# Editing an antibody Fv against a KaiB family protein

A loop glutamate, met by arginines from both antibody chains, marked this site on a circadian clock KaiB family protein from an unclassified Mesorhizobium.

Target sequence: MTRKLRADAPVRLRLYVAGDSPAMQTALECRHMILQRLGSRIEIEVIDILEDRHAARSAGILAAPTLSDDTQSPPRRLVGYLGAPEDVLGHFDLLGIGATS

Starting Fv: VH: EVQLQESGPSLVKPSQTLSLTCSVTGDSITNGRWSWIRKFPGNKLEYMGYISDDGDTGYHPSLKSRISITRDTSKNQYYLQLNSVTTEDTATYYCARAYLDYWGQGTSVTVSS VL: DIVLTQSPATLSVTPGDSVSLSCRASQSVGLNLHWYQQKSHESPRLLIKYVDERMSGIPSRFSGSGSGTDFTLSINSVETEDFGMYFCQQKYNGIRTFGGGTKLEIK

Here is the predicted structure of the unmutated complex.
């Protein structure tokens, strides 16, 4: 299950958070590390479901934090603890991406 | 596409209540949080508070005794009331959507006898 | 209340210069730090959320960095449309607060 990468089509994920608890900060830090590793090959939009209920309702988000690939049907998601970048990358089939080439 | 517009008096006397309306088009105020912010002379911004989609409110602690944010979902409007104003409440008042990504153009309010 | 201190208060630059604007928080806000621009006679505009996520339509010459208590907005090769006020804003643990602003003006 290897993702096809295009120079003009980065992988696009959404990180759904609720407020500012320690768990949400851990998720934001995980996102930050992933962005540093993959650069322009990935985009991770942050959506605070307390600020934008329509986005959460439309996506069917039931818990936070949730990292989601909403481009798939059904969406591919990781819910709950998001503190281990390698586990997150593995879940989305992104391990081995982020080196040169 | 999302537009917010403030309306209300430009002049209010000390000790009176300031009442402002935010009219929203292009989005429903039942989606997420809707905020009031003010900008003082000297370019200082203060987040005043919000009303959320379920009607809950959150207020700046310094204003908590004087502020009320309410809404009318049938008109897609939400409101600011600030009681017992003084000249220190002179500011430009903005309404804004969640994330503060869409703001109204602001309305200037002077508190003066 | 979390106090955000922006420095310098004013930056006078020539178009083409690169600048860095500082925002320091009185206690950690993690990554919950956001940047706004306000040009003369306009409403504030959200530039960057969560330290480094540029909003749609924001030029790549704008970038953000930092974590915890120390944050920076960088503008590479300032253009004439960039002059105005810049505010940082936090949304960590309580009500939002804004910094005092940095005025970016033409030299």
């Amino acid at each position: 299950m290897t993702r096809k990468l295009r120079a003009d089509a980065p992988v696009r994920l959404r990180l759904y958070v609720a407020g500012d608890s320690p768990a949400m900060q851990t998720a934001l830090e995980c996102r930050h590390m992933i962005l540093q590793r993959l650069g322009s090959r990935i985009e991770i939009e942050v959506i605070d479901i307390l600020e934008d209920r329509h986005a959460a309702r439309s996506a069917g988000i039931l818990a936070a934090p949730t990292l989601s690939d909403d481009t798939q049907s059904p969406p591919r998601r990781l819910v709950g603890y998001l503190g281990a970048p390698e586990d997150v990358l593995g879940h989305f089939d992104l391990l081995g991406i982020g080196a040169t080439s | 596409e999302v537009q917010l517009q403030e309306s209300g008096p430009s002049l209010v006397k000390p000790s009176q209540t300031l009442s402002l309306t935010c009219s929203v088009t292009g989005d429903s105020i039942t989606n997420g949080r809707w905020s009031w912010i003010r900008k003082f002379p000297g370019n200082k911004l203060e987040y005043m508070g919000y009303i959320s989609d379920d009607g809950d409110t959150g207020y700046h602690p310094s204003l908590k005794s004087r502020i009320s944010i309410t809404r009318d979902t049938s008109k897609n409007q939400y409101y600011l009331q600030l009681n017992s104003v003084t000249t220190e409440d002179t500011a430009t008042y903005y309404c804004a959507r969640a994330y503060l990504d869409y703001w109204g153009q602001g309305t200037s309010v002077t508190v003066s006898s | 209340d979390i106090v955000l201190t922006q420095s310098p208060a004013t930056l006078s630059v020539t178009p083409g210069d690169s600048v860095s604007l500082s925002c320091r928080a009185s206690q950690s806000v993690g990554l919950n730090l956001h940047w706004y621009q306000q040009k003369s006679h306009e409403s504030p505009r959200l530039l960057i959320k969560y330290v480094d996520e540029r909003m749609s339509g924001i030029p790549s010459r704008f970038s953000g960095s930092g974590s915890g208590t120390d944050f920076t907005l960088s503008i590479n090769s300032v253009e004439t449309e960039d002059f105005g006020m810049y505010f940082c804003q936090q949304k960590y643990n309580g009500i939002r607060t804004f910094g005092g602003g940095t005025k970016l003006e033409i030299k």

All structures and binding outcomes here were predicted by computer, not measured. Numbering is sequential along each chain, and antibody residues carry the prefix VH or VL.

That glutamate, target Glu51, began in salt bridges with VH Arg33 and VL Arg96. The site also included a strand bearing Val46 and Asp48, a helix bearing Leu28, Glu29, Arg31 and His32, and a basic stretch around Arg53. Each design was made from, and compared with, the best so far, called the reference.

## Design 1: VH R33S

R33S in CDR-H1 left predicted binding about the same and was not kept. The arginine had touched target Leu50 and paired with Glu51, whereas serine only hydrogen-bonded to the Glu51 backbone. This salt bridge seemed dispensable, though rearranged contacts around target Arg53 may have compensated.

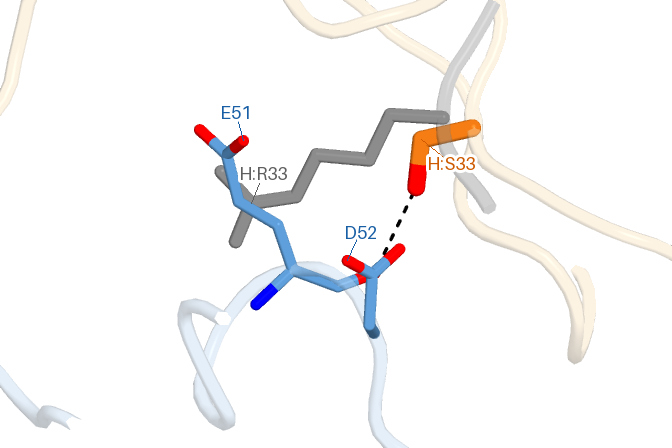
VH R33S near target Glu51 and Asp52, with the old binder laid onto the new pose, the old side chain gray, the new orange and target residues blue. These views use one predicted model apiece and draw its polar contacts as dashes; only those that persist from model to model count as bonds in the text.

## Design 2: VL R96F

With R96F in CDR-L3, the Fv was predicted to bind more weakly. Phenylalanine found no lasting contact to replace the salt bridge to target Glu51, and the bridges from VH Arg33 and VL Lys91 also disappeared. The arginine probably supported a wider charged network.

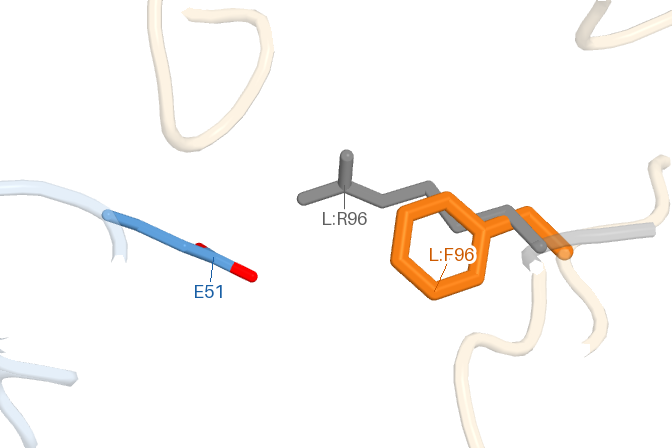
VL R96F beside target Glu51.

## Design 3: VL K91S

K91S in CDR-L3 made little predicted difference, so the reference stood. The salt bridge to target Asp48 vanished and serine only grazed Asp20. A new hydrogen bond from VL Asn32 to target Gln25 may have offset the loss.

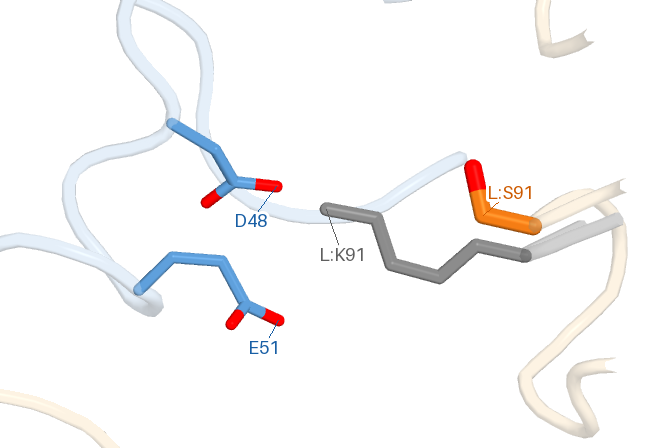
VL K91S with target Asp48 and Glu51.

## Design 4: VL K49L and Y92W

Combining framework K49L with CDR-L3 Y92W gave a poorer predicted binder. Leucine's side chain could not donate lysine's hydrogen bond to the target Val46 backbone, and tryptophan merely brushed Asp20 where tyrosine had rested against Asp20 and Gln25. VL Asp52 also lost its bridge to target Arg31. Neither edit could be blamed alone.

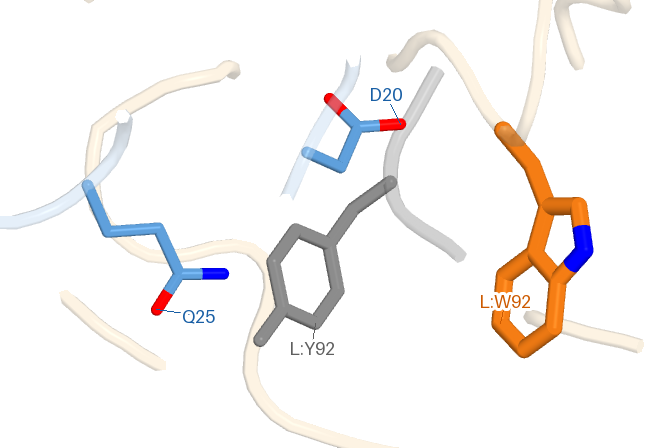
VL Y92W with target Asp20 and Gln25.

## Design 5: VH T30Y and VL Y92W

T30Y in CDR-H1 together with Y92W was computed to be roughly neutral and was set aside. VH Tyr30 lost threonine's faint contact with target Arg57, while VL Trp92 preserved the packing against target Asp20 and Gln25. Tryptophan thus appeared tolerable, casting suspicion on K49L in the previous design.

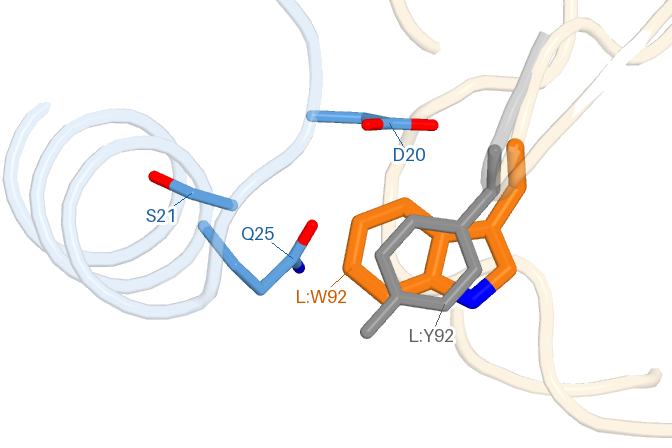
VL Y92W with target Asp20, Ser21 and Gln25.

## Design 6: VH N31D

Predicted binding hardly moved with N31D in CDR-H1, and asparagine stayed. Contact with target His54 persisted, and a hydrogen bond to Arg57 became a salt bridge. The added attraction may have been cancelled by the cost of stripping water from a charge.

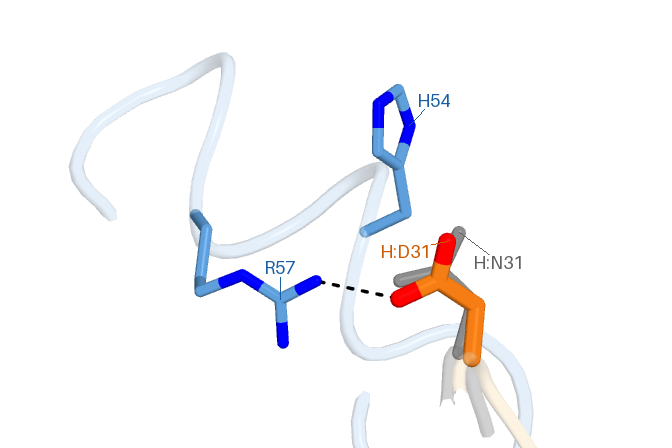
VH N31D with target His54 and Arg57.

## Design 7: VL L31Y

The design carrying L31Y in CDR-L1 was predicted to bind more tightly and became the reference. Like leucine, tyrosine lay against target Leu28, Glu29 and His32, but it also hydrogen-bonded to Glu29. A broad ring with a polar tip plausibly suited this partly greasy, partly charged helix face.

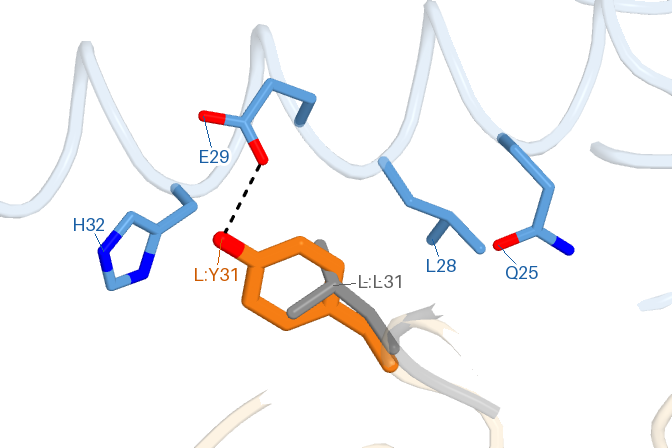
VL L31Y with target Gln25, Leu28, Glu29 and His32.

## Design 8: VL N32L and E53D

N32L in CDR-L1 and E53D in CDR-L2 were jointly expected to help, and both were carried forward. Leucine settled against target Asp20, which asparagine had only skimmed. The shorter aspartate kept the hydrogen bond to the target Val46 backbone without glutamate's close approach to the like charge of Glu45. Better packing, less repulsion or both could have been responsible.

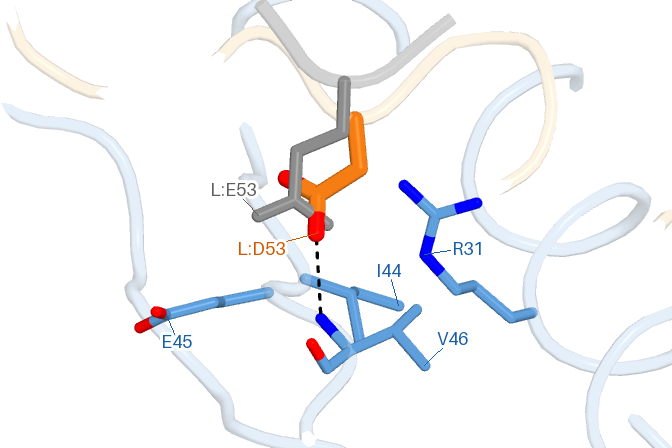
VL E53D with target Arg31, Ile44, Glu45 and Val46.

## Design 9: VL V29L and Y31S

The CDR-L1 pair V29L and Y31S was computed to be unfavorable. Leucine lost valine's marginal contact with target Gln25, and serine scarcely reached the helix that tyrosine had covered. Losing the ring seemed the likelier cause, although the edits were not separated.

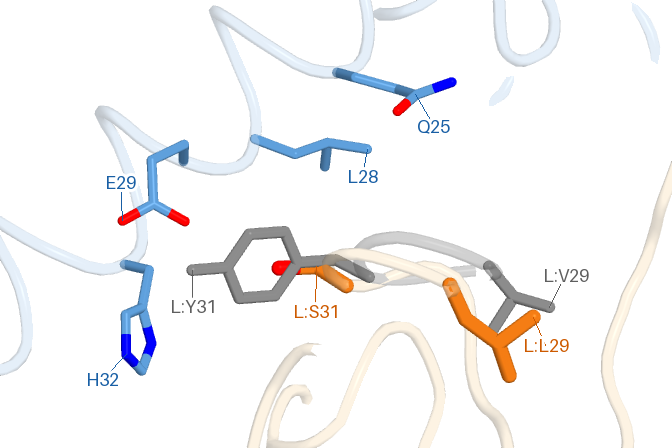
VL V29L and Y31S with target Gln25, Leu28, Glu29 and His32.

## Design 10: VL D52G

D52G in CDR-L2 was expected to hurt. Glycine gave up the salt bridge to target Arg31. VL Asp53 took it over but left target Glu45 and Val46, and VL Lys49 also released the Val46 backbone. Removing one side chain apparently unsettled its neighbours' hold on the strand.

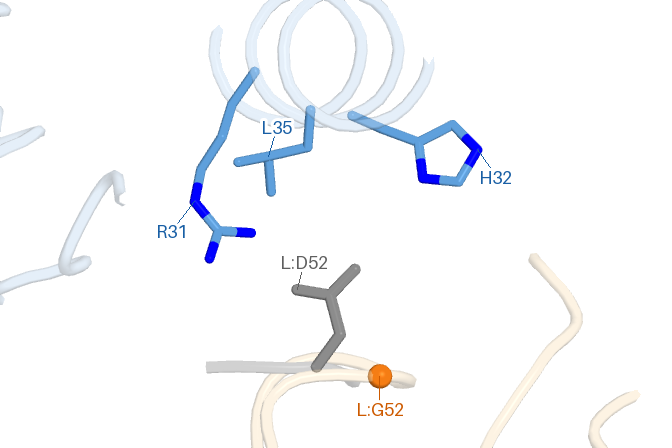
VL D52G with target Arg31, His32 and Leu35.

## Design 11: VL Y31K

Y31K produced a poorer predicted binder. Lysine still lay along target Leu28 and His32 and hydrogen-bonded to the histidine, but it lost contact with Glu29 despite their opposite charges. A flexible chain seemed an inadequate substitute for the ring.

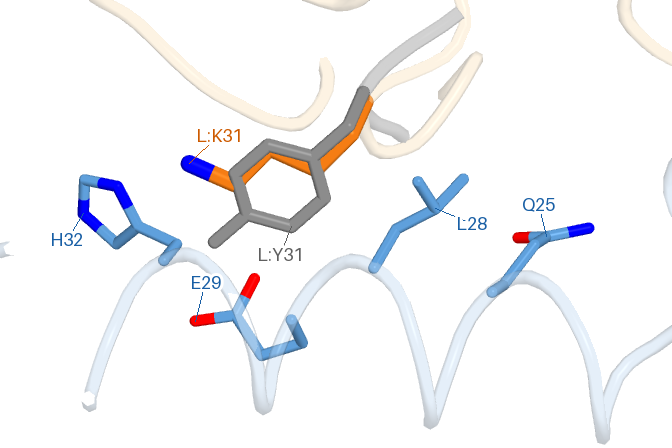
VL Y31K with target Gln25, Leu28, Glu29 and His32.

## Design 12: VH N31Y and Y99W

With N31Y in CDR-H1 and Y99W in CDR-H3, the Fv was predicted to bind worse. VH Tyr31 traded a hydrogen bond to target Arg57 for packing against Arg53, His54 and Arg57. VH Trp99 engaged target Asp52, abandoning tyrosine's contacts with Ile47, Asp48 and Glu51, including a hydrogen bond to the Asp48 backbone. That loss may have mattered more, but neither edit was tested alone.

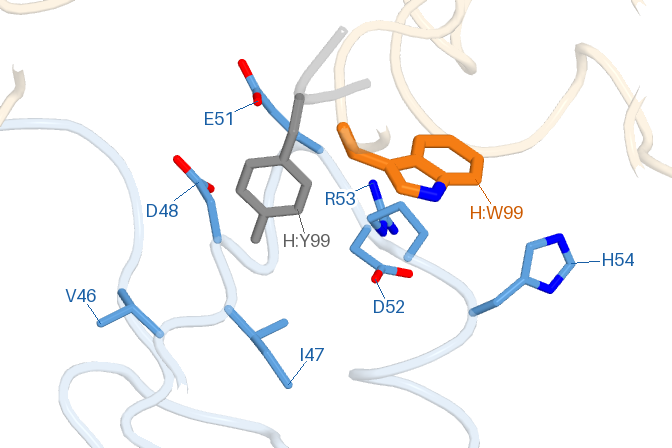
VH Y99W with target Ile47, Asp48, Glu51, Asp52 and their neighbours.

## Design 13: VL D52N

D52N was predicted to bind about as well as the reference, which was retained. The salt bridge to target Arg31 became a hydrogen bond. Set beside the glycine result, this suggested that a polar partner for the arginine mattered more than a full charge.

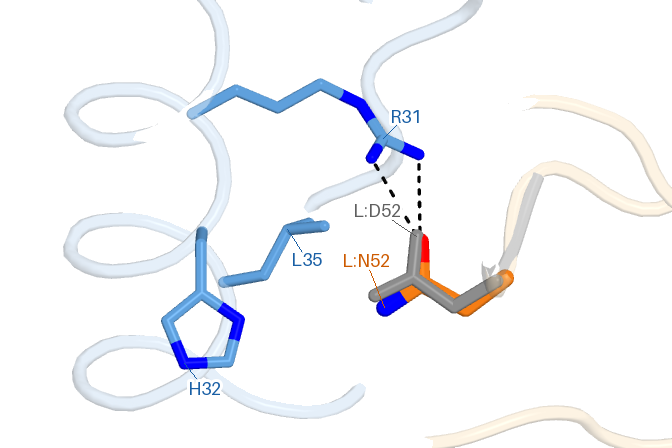
VL D52N with target Arg31, His32 and Leu35.

## Design 14: VL Y50F and Y92D

Together, Y50F in CDR-L2 and Y92D in CDR-L3 were computed to be unfavorable. Phenylalanine preserved the packing against target Leu28 and Val46, while aspartate replaced a ring resting on Asp20 with a nearby like charge. Repulsion was a plausible cause, though the missing VL Tyr50 hydroxyl could have contributed.

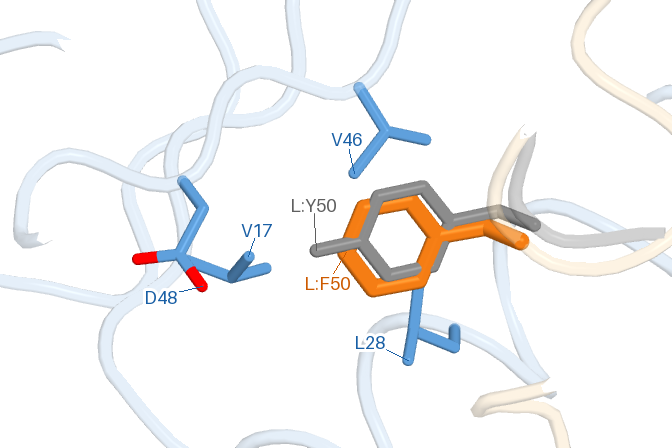
VL Y50F with target Val17, Leu28, Val46 and Asp48.

## Design 15: VH G32V

G32V in CDR-H1 yielded a better predicted binder and was adopted. Glycine had made only glancing contact with target Leu50, Glu51 and Arg53, whereas valine pressed against Asp52. VH Asn31 gained a backbone-to-backbone hydrogen bond with target His54, and VL Tyr50 a hydrogen bond to target Asp48. The branched side chain may have both filled space and steadied the loop.

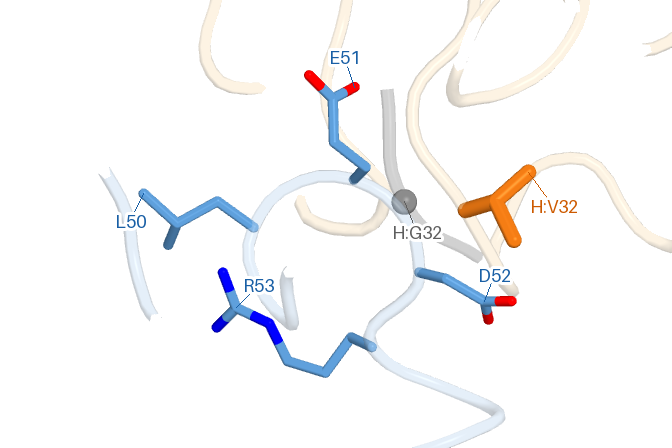
VH G32V with target Leu50, Glu51, Asp52 and Arg53.

## Design 16: VL K49Y and K91H

The design combining framework K49Y and CDR-L3 K91H was predicted to bind far more weakly. Tyrosine lost the hydrogen bond to the target Val46 backbone, and histidine, usually uncharged, lost the salt bridges to Asp48 and Glu51. Both made only faint contacts. Since K91S had been tolerated on an earlier reference, losing that charge alone might not explain the drop.

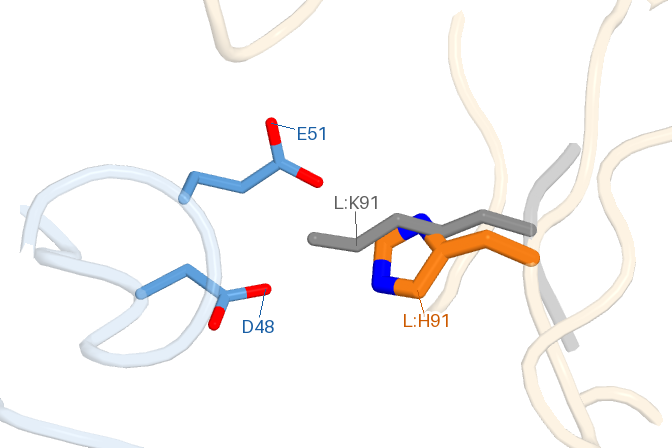
VL K91H with target Asp48 and Glu51.

## The final design: VH G32V with VL L31Y, N32L and E53D

Design 15 was the best overall. It was predicted to bind far better than the starting Fv, with a confidently modelled interface.

Final Fv: VH: EVQLQESGPSLVKPSQTLSLTCSVTGDSITNVRWSWIRKFPGNKLEYMGYISDDGDTGYHPSLKSRISITRDTSKNQYYLQLNSVTTEDTATYYCARAYLDYWGQGTSVTVSS VL: DIVLTQSPATLSVTPGDSVSLSCRASQSVGYLLHWYQQKSHESPRLLIKYVDDRMSGIPSRFSGSGSGTDFTLSINSVETEDFGMYFCQQKYNGIRTFGGGTKLEIK

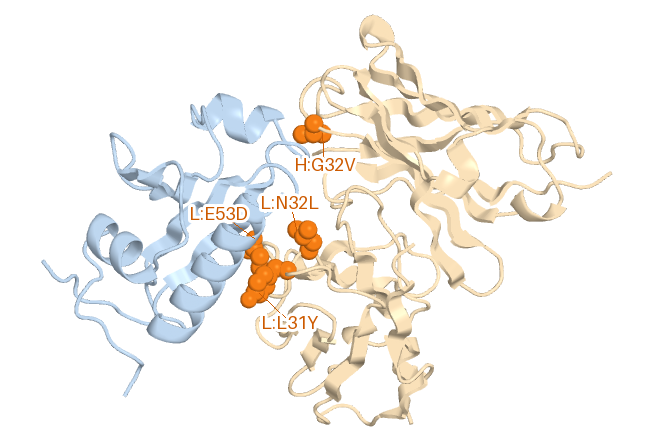
The final complex, with the target pale blue, the binder pale orange and side chains that differ from the start as orange spheres.

## What this target wanted from a binder

The predictions favored tyrosine at VL 31 against the target's Leu28 helix, valine at VH 32 against target Asp52, and arginine at VL 96 facing target Glu51. Target Arg31 called for a polar partner at VL 52, either aspartate or asparagine. Less directly, paired edits supported leucine at VL 32 with aspartate at VL 53, an aromatic ring at VL 92, and keeping VL Lys49 and VH Tyr99, which hydrogen-bonded to the backbone of the target strand.

The predictions argued against glycine at VL 52, phenylalanine at VL 96, lysine or probably serine at VL 31, and probably an acid beside target Asp20. Salt bridges alone were a poor guide, since several came or went with little predicted effect. The favored edits added close packing or hydrogen bonds while preserving the hold on the strand and on target Glu51.